Student: What chemical problem does this site on the ASCH domain-containing protein from Bacteroidales pose?

The target sequence is: MEKLVTIIDQLPLASRPYTAQDGTQKVFNSRGFILSDGIDEFYAEMTGDMAVAAGEYDTGVWHKVQGYMRQRSFQDKNGVTRYENQIFITKLI

The starting minibinder is: GLPSIFNLDFDPENITDEDAERIIAFLATMREVNGGKYDYDDLMFIARDRLGVKDEDLVKEYAKAAL

In silico complex, binder last:
């Protein structure tokens, strides 16, 4: 995916701990963005050091986003199947 | 077209050889974009948690191939 977007909202860094195979604790960092192409708004996420190093983007200008896109499904706590679109940012300029 | 180049849709219950290639390429890209800092455990976590690959043998295979 490659699109011109504006940034509607830049969400706080989310840090999710997990345990590596050797028993050490590791952290998966991610940061969400609400983006708009001028028609629709959509969620995309940035991960790793890119997410940690991300400063505040200028909401008054157009940016270019590159990334991967997929749909996944899961069941909620009530057993209802839900769908979410996933967009993984590889570049935001 | 261009959307198919970046498409990462797959069925966790029926991962084809073409799906596997795209998953491995995605993991390698995420590693590269993050300065090569994602190790084997990071890539397994991404495959398992973010992509939803359920078969642990495939999680290990894809993460290893993306290193």
């Amino acid at each position: 995916m490659e699109k011109l977007v504006t940034i509607i909202d830049q969400l706080p860094l989310a840090s999710r701990p997990y345990t590596a195979q050797d028993g050490t604790q590791k952290v998966f960092n991610s940061r969400g963005f609400i983006l708009s192409d001028g028609i629709d708004e959509f969620y995309a996420e940035m991960t790793g050091d890119m997410a940690v190093a991300a400063g505040e983007y200028d909401t008054g200008v157009w940016h270019k986003v590159q990334g991967y896109m997929r749909q996944r499904s899961f069941q909620d706590k009530n057993g209802v199947t839900r769908y979410e679109n996933q967009i993984f940012i590889t570049k935001l300029i | 077209g261009l959307p198919s180049i970046f498409n990462l849709d797959f069925d966790p219950e029926n991962i084809t050889d073409e799906d596997a290639e795209r998953i491995i390429a995605f993991l390698a890209t995420m590693r590269e974009v993050n300065g090569g800092k994602y190790d084997y455990d990071d890539l397994m976590f991404i495959a398992r948690d973010r992509l939803g690959v359920k078969d642990e043998d495939l999680v290990k295979e894809y993460a290893k191939a993306a290193l």

Tutor: The site lies mostly on strands, where aromatic rings sit among charged and polar groups. A binder has to cover the rings while accommodating neighbours that are comfortable in water. None of these binders has been made or tested, so all structures and binding effects are predictions.

Student: The starting design is the current lead. Tell me plainly whether Y38S helps or harms predicted binding.

Tutor: It harms it greatly. The binder's Tyr38, in a loop, hydrogen-bonds to target Thr47 and the backbone of target Gly48, and rests against that glycine. Serine keeps a hydroxyl but probably cannot reach as far. This candidate has no reliable pose to confirm that.

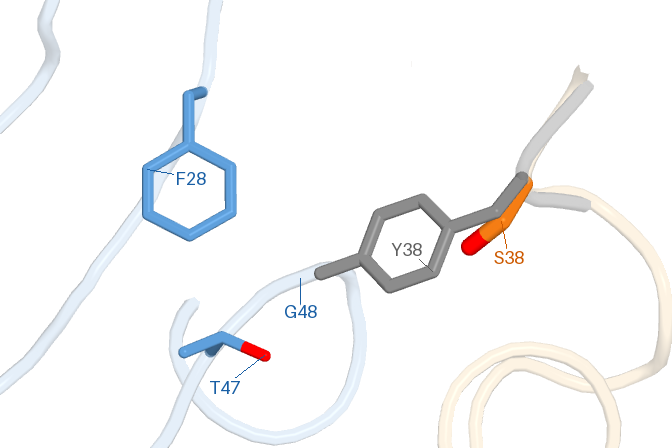
Y38S overlaid on the lead's pose near target Phe28, Thr47 and Gly48, with the old side chain gray, the new one orange and target residues blue. Each close-up shows one of several predicted models, with close polar atoms joined by dashes; the text goes by what most predictions agree on, which may be fewer bonds.

Student: Does T29W strengthen or weaken the modelled complex?

Tutor: It weakens it severely. Thr29, in the binder's first helix, lies against target Tyr68 and hydrogen-bonds to it. Tryptophan removes the hydroxyl and adds bulk that may not fit, though its placement is uncertain.

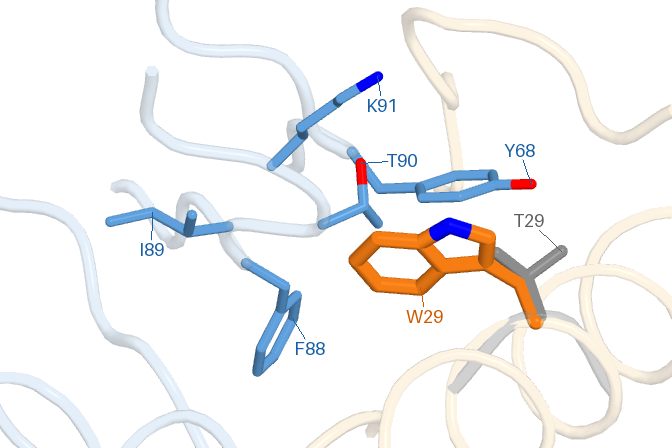
T29W overlaid on the lead's pose near target Tyr68, Phe88 and Thr90.

Student: Claim: the F45Y candidate and the current lead are predicted to bind about equally. True or false?

Tutor: True, so the lead stays. Either ring, on the binder's second helix, sits against target Tyr18 and Phe28. The added hydroxyl brings no evident benefit, and a salt bridge from binder Asp49 to target Arg16 disappears.

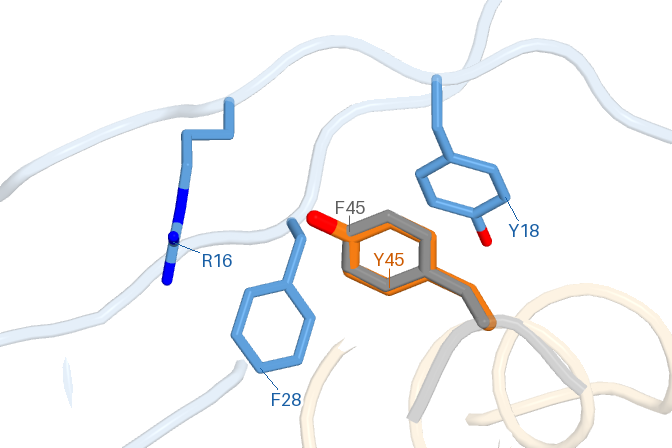
F45Y beside target Arg16, Tyr18 and Phe28.

Student: Is predicted binding diminished with K37E?

Tutor: Yes, diminished. The binder's loop residue Lys37 forms a salt bridge with target Asp49. No dependable pose emerges for glutamate, but reversing the charge presumably turns attraction into repulsion.

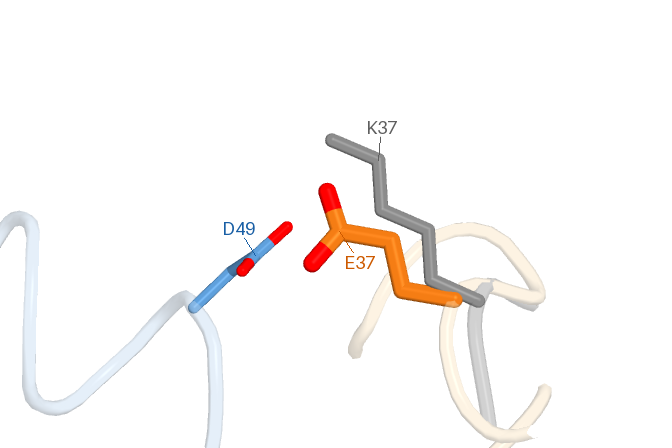
K37E overlaid on the lead's pose near target Asp49.

Student: Do F10R and M30I together help or harm?

Tutor: They harm predicted binding. The binder's loop residue Phe10 leans on target Arg70, and its first-helix Met30 on target Thr47. Arginine could repel arginine, and branched isoleucine could fit poorly, but the pose is uncertain and neither edit can be singled out.

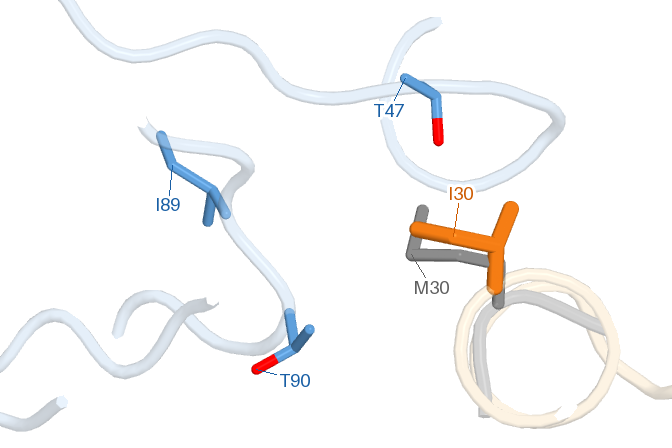
M30I with target Thr47, Ile89 and Thr90.

Student: Do Y40F and R50K strengthen or weaken the complex?

Tutor: Neither, by prediction. Both lie in the binder's second helix, where either ring at position 40 only grazes target Gln21. Lysine preserves binder Arg50's salt bridge to target Glu45 and its packing against target Phe28 and Phe88. It no longer sits close to the like charges of target Arg16 and Arg72, yet the candidate gains nothing overall.

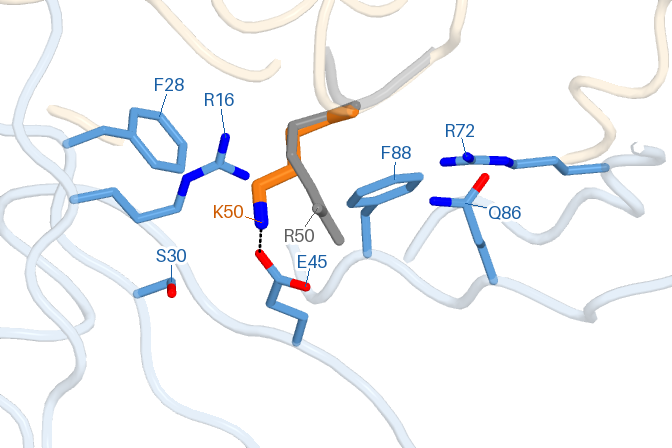
R50K among target Arg16, Phe28, Glu45, Arg72 and Phe88.

Student: Claim: the D41F candidate binds about as well as the current lead. True or false?

Tutor: False; it is predicted to bind worse. Asp41, in the binder's second helix, touches target Ala20 and Gln21 and hydrogen-bonds to the latter's backbone. A phenyl ring cannot make that bond, a plausible cause, although no trustworthy pose is available.

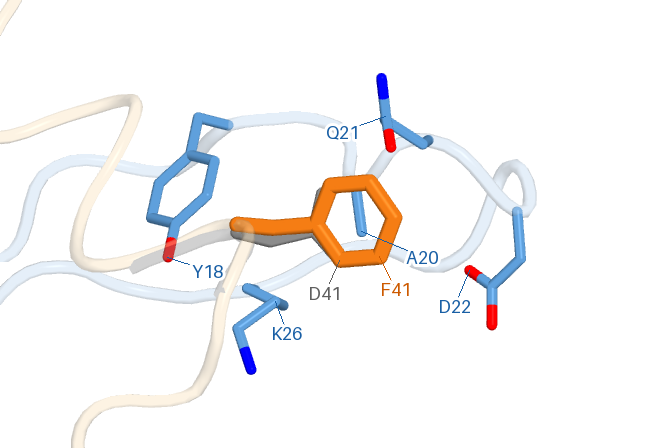
D41F overlaid on the lead's pose near target Ala20, Gln21 and Lys26.

Student: Is binding diminished with F26H plus M44Y?

Tutor: Yes, sharply, in the prediction. The binder's first-helix Phe26 nestles against target Tyr68 and Phe88, while its second-helix Met44 meets target Gln21. More polar histidine may cover those rings poorly, or tyrosine may crowd the glutamine. With paired edits and an unresolved pose, the cause stays open.

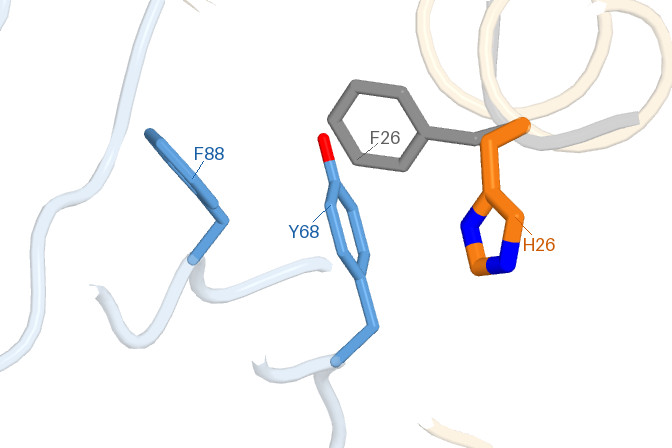
F26H beside target Tyr68 and Phe88.

Student: Does T29Y help or harm?

Tutor: It harms predicted binding and leaves the pose uncertain. Tyrosine has a hydroxyl, but at the end of a long ring it probably cannot reproduce binder Thr29's hydrogen bond to target Tyr68.

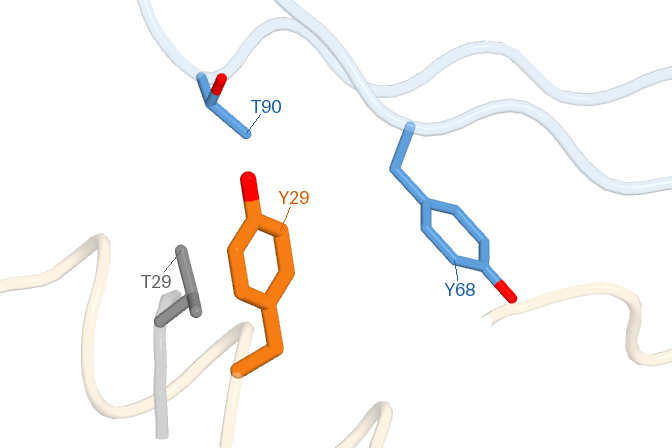
T29Y with target Tyr68 and Thr90.

Student: Does T29P strengthen or weaken the modelled complex?

Tutor: It weakens it, again without a reliable pose. Proline cannot make threonine's side-chain hydrogen bond and tends to disrupt helices. Together, these replacements suggest that a small polar side chain suits this spot beside target Tyr68.

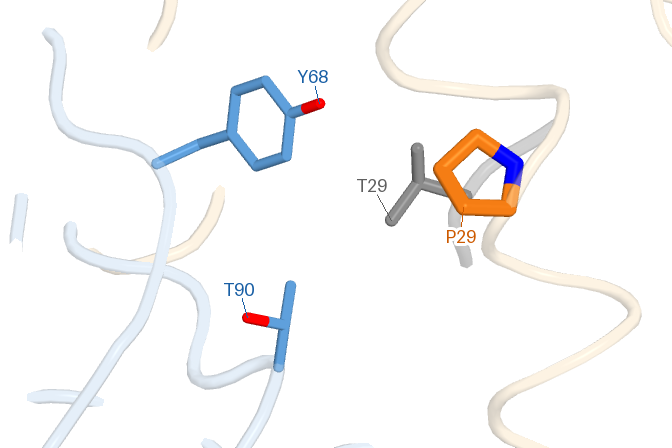
T29P overlaid on the lead's pose near target Tyr68 and Thr90.

Student: Claim: M30H leaves binding about the same. True or false?

Tutor: False; expected binding is worse. Binder Met30 lays a flexible, nonpolar chain against target Thr47. Histidine is stiffer and more polar, so it may fit less well, though where it settles is unclear.

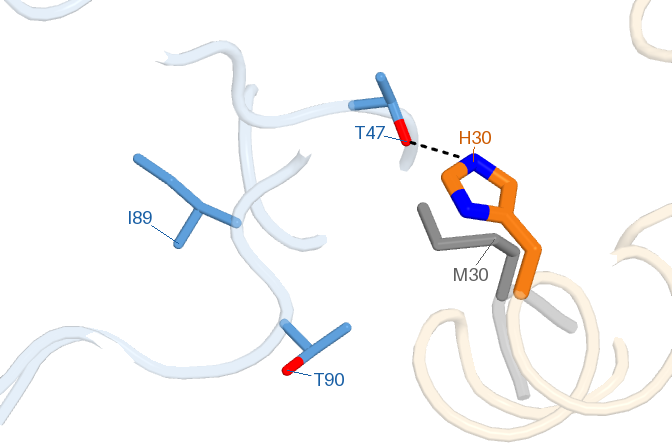
M30H with target Thr47, Ile89 and Thr90.

Student: Is predicted binding diminished with L8F and A25S?

Tutor: No, it is enhanced, and both edits enter the current lead. In the binder's opening loop, Leu8 touches target Arg70 and pairs backbone to backbone with target Met69. Phe8 contacts both Tyr68 and Arg70 on the target, while binder Asn7 takes up the backbone pairing and also meets that tyrosine. Binder Leu51 loses contact with target Phe88. Position 25, in the binder's first helix, only brushes target Tyr68 before and after. This comparison alone cannot divide the credit.

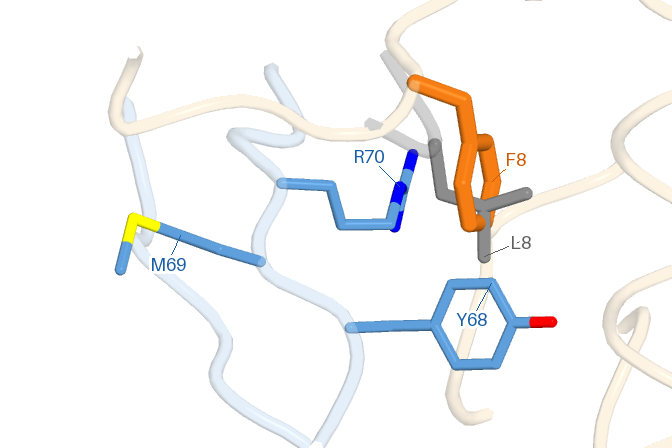
L8F beside target Tyr68, Met69 and Arg70.

Student: Does the reversal F8L help or harm?

Tutor: Neither, really, in the prediction, so the lead keeps Phe8. Binder Leu8 now touches target Tyr68 and Arg70 and regains its backbone bond to target Met69. The ring therefore seems dispensable. That points toward A25S for the earlier gain, although its marginal contact does not explain why.

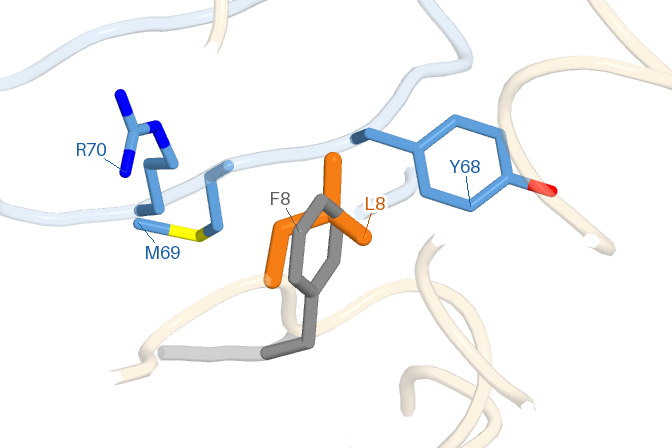
F8L beside target Tyr68, Met69 and Arg70.

Student: Do N7Y and K60Q strengthen or weaken the modelled complex?

Tutor: They do neither. Binder Tyr7 rests on target Met69, giving up asparagine's hydrogen bonds there and its contact with target Tyr68. New contacts from binder Ser4 and Ile5 to target Gly67 may compensate. Position 60, in the binder's third helix, hardly reaches target Gln21 either way.

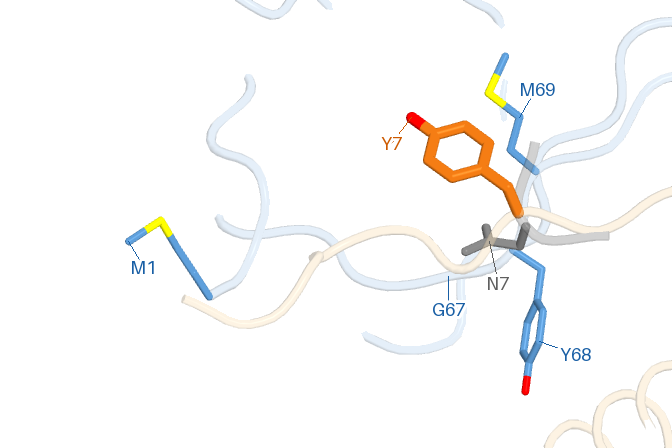
N7Y with target Gly67, Tyr68 and Met69.

Student: Claim: the D41Y candidate and the current lead bind about equally. True or false?

Tutor: False; predicted binding is far worse, with no dependable pose. Like phenylalanine, tyrosine replaces binder Asp41's compact carboxylate with a large ring. Both results suggest that the fit against target Ala20 and the bond to target Gln21's backbone matter.

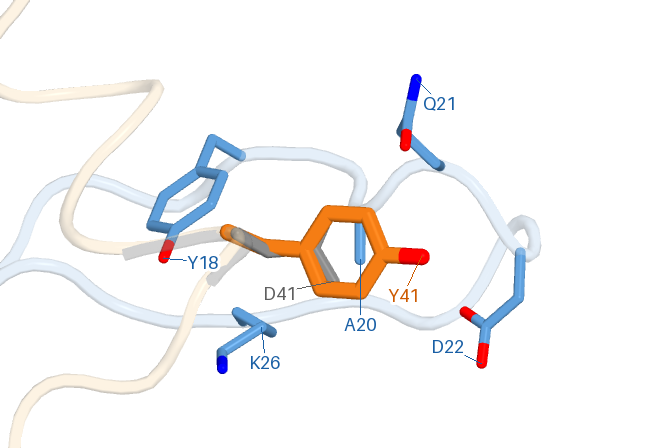
D41Y overlaid on the lead's pose near target Ala20, Gln21 and Lys26.

Student: Is predicted binding diminished with R50M?

Tutor: No, it is greatly enhanced, and this candidate becomes the current lead. Binder Arg50 forms a salt bridge with target Glu45 and touches target Phe28 and Phe88, but sits near the positive charge of target Arg16. Neutral methionine lies directly against target Arg16 and Phe28.

The binder also shifts. Its Leu2 and Pro3 reach target Tyr43, and Pro3 meets target Glu84, while binder Asn7 and Phe26 leave target Tyr68. Removing the charge may allow a better overall arrangement, worth more than the salt bridge. That would fit the lack of gain in the candidate carrying lysine, which is still positive.

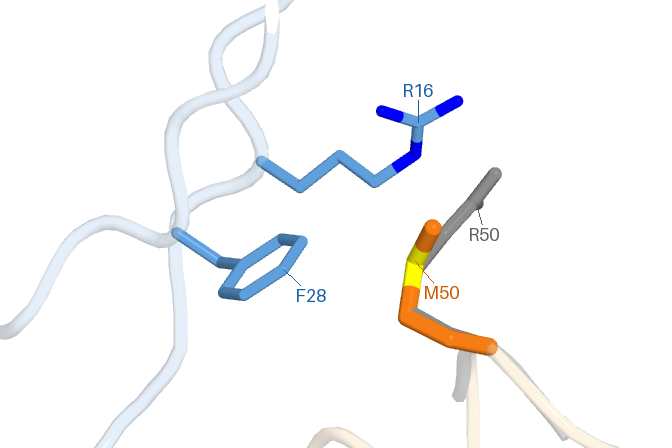
R50M near target Arg16 and Phe28, with the old binder overlaid on the new pose.

Student: Do F8L and M30F together help or harm?

Tutor: Neither, really, by prediction, so the lead stands. Binder position 8 loses most of its contact with target Arg70. Binder Phe30 covers target Phe28, Thr47 and Phe88, as methionine does in the shifted pose, suggesting room for either nonpolar side chain.

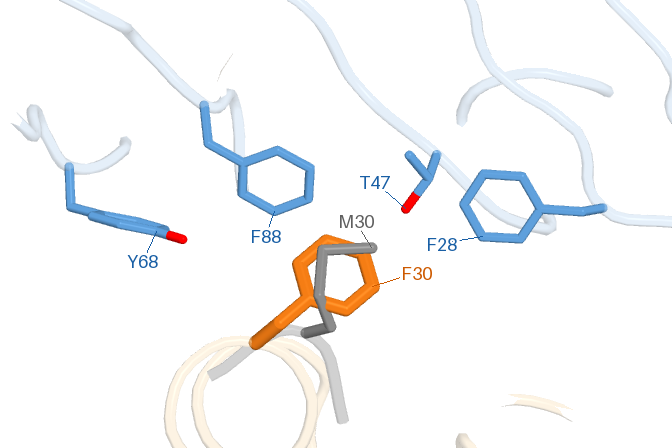
M30F among target Phe28, Thr47, Tyr68 and Phe88.

Student: Do S4N and V33H strengthen or weaken the modelled complex?

Tutor: They weaken it greatly. The binder's loop residue Ser4 hydrogen-bonds to target Glu45 and, through backbone, to target Gln86; asparagine merely skims target Met1. The binder's first-helix Val33 touches target Tyr68 and Thr90, whereas histidine keeps only the threonine. The pose shifts, and binder Leu2 and Pro3 lose their hold on target Tyr43. Either edit, or both, could be responsible.

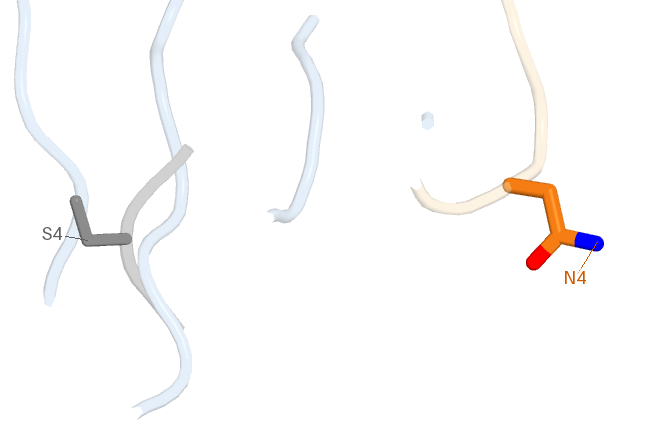
S4N, with the old binder overlaid on the new pose.

Student: Which design comes out best overall?

Tutor: The one carrying L8F, A25S and R50M. It has a confidently modelled interface and is predicted to bind far better than the start.

Its sequence is: GLPSIFNFDFDPENITDEDAERIISFLATMREVNGGKYDYDDLMFIARDMLGVKDEDLVKEYAKAAL

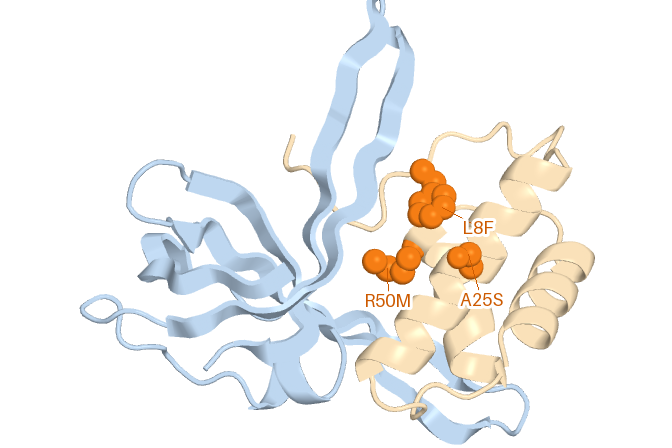
The final complex, with the target pale blue, the binder pale orange and the side chains changed by L8F, A25S and R50M as orange spheres.

Student: What does this target want from a binder?

Tutor: The predictions favor nonpolar cover for its aromatic rings. Binder Phe6, Met30, Phe45, Ile46 and Met50 gather around target Phe28, while binder Leu2 and Pro3 cover target Tyr43. The clearest gain comes from neutral methionine at binder position 50, beside target Arg16.

Around that patch, they favor keeping well-matched polar groups: binder Tyr38 reaching the backbone of target Gly48, binder Asp41 bonding to that of target Gln21, and binder Lys37 pairing with target Asp49. Binder Asp39 and Asp42 also pair with target Lys26, though no edit probes them. Binder position 8 appears to accept leucine or phenylalanine, and position 45 phenylalanine or tyrosine.

On the binder, they disfavor large rings at 41 and, judging from the earlier pose, large rings or proline at 29, histidine at 30, negative charge at 37 and shortening Tyr38 to serine. Keeping binder Ser4, Phe26 and Val33 also looks prudent, though that evidence comes only from paired edits.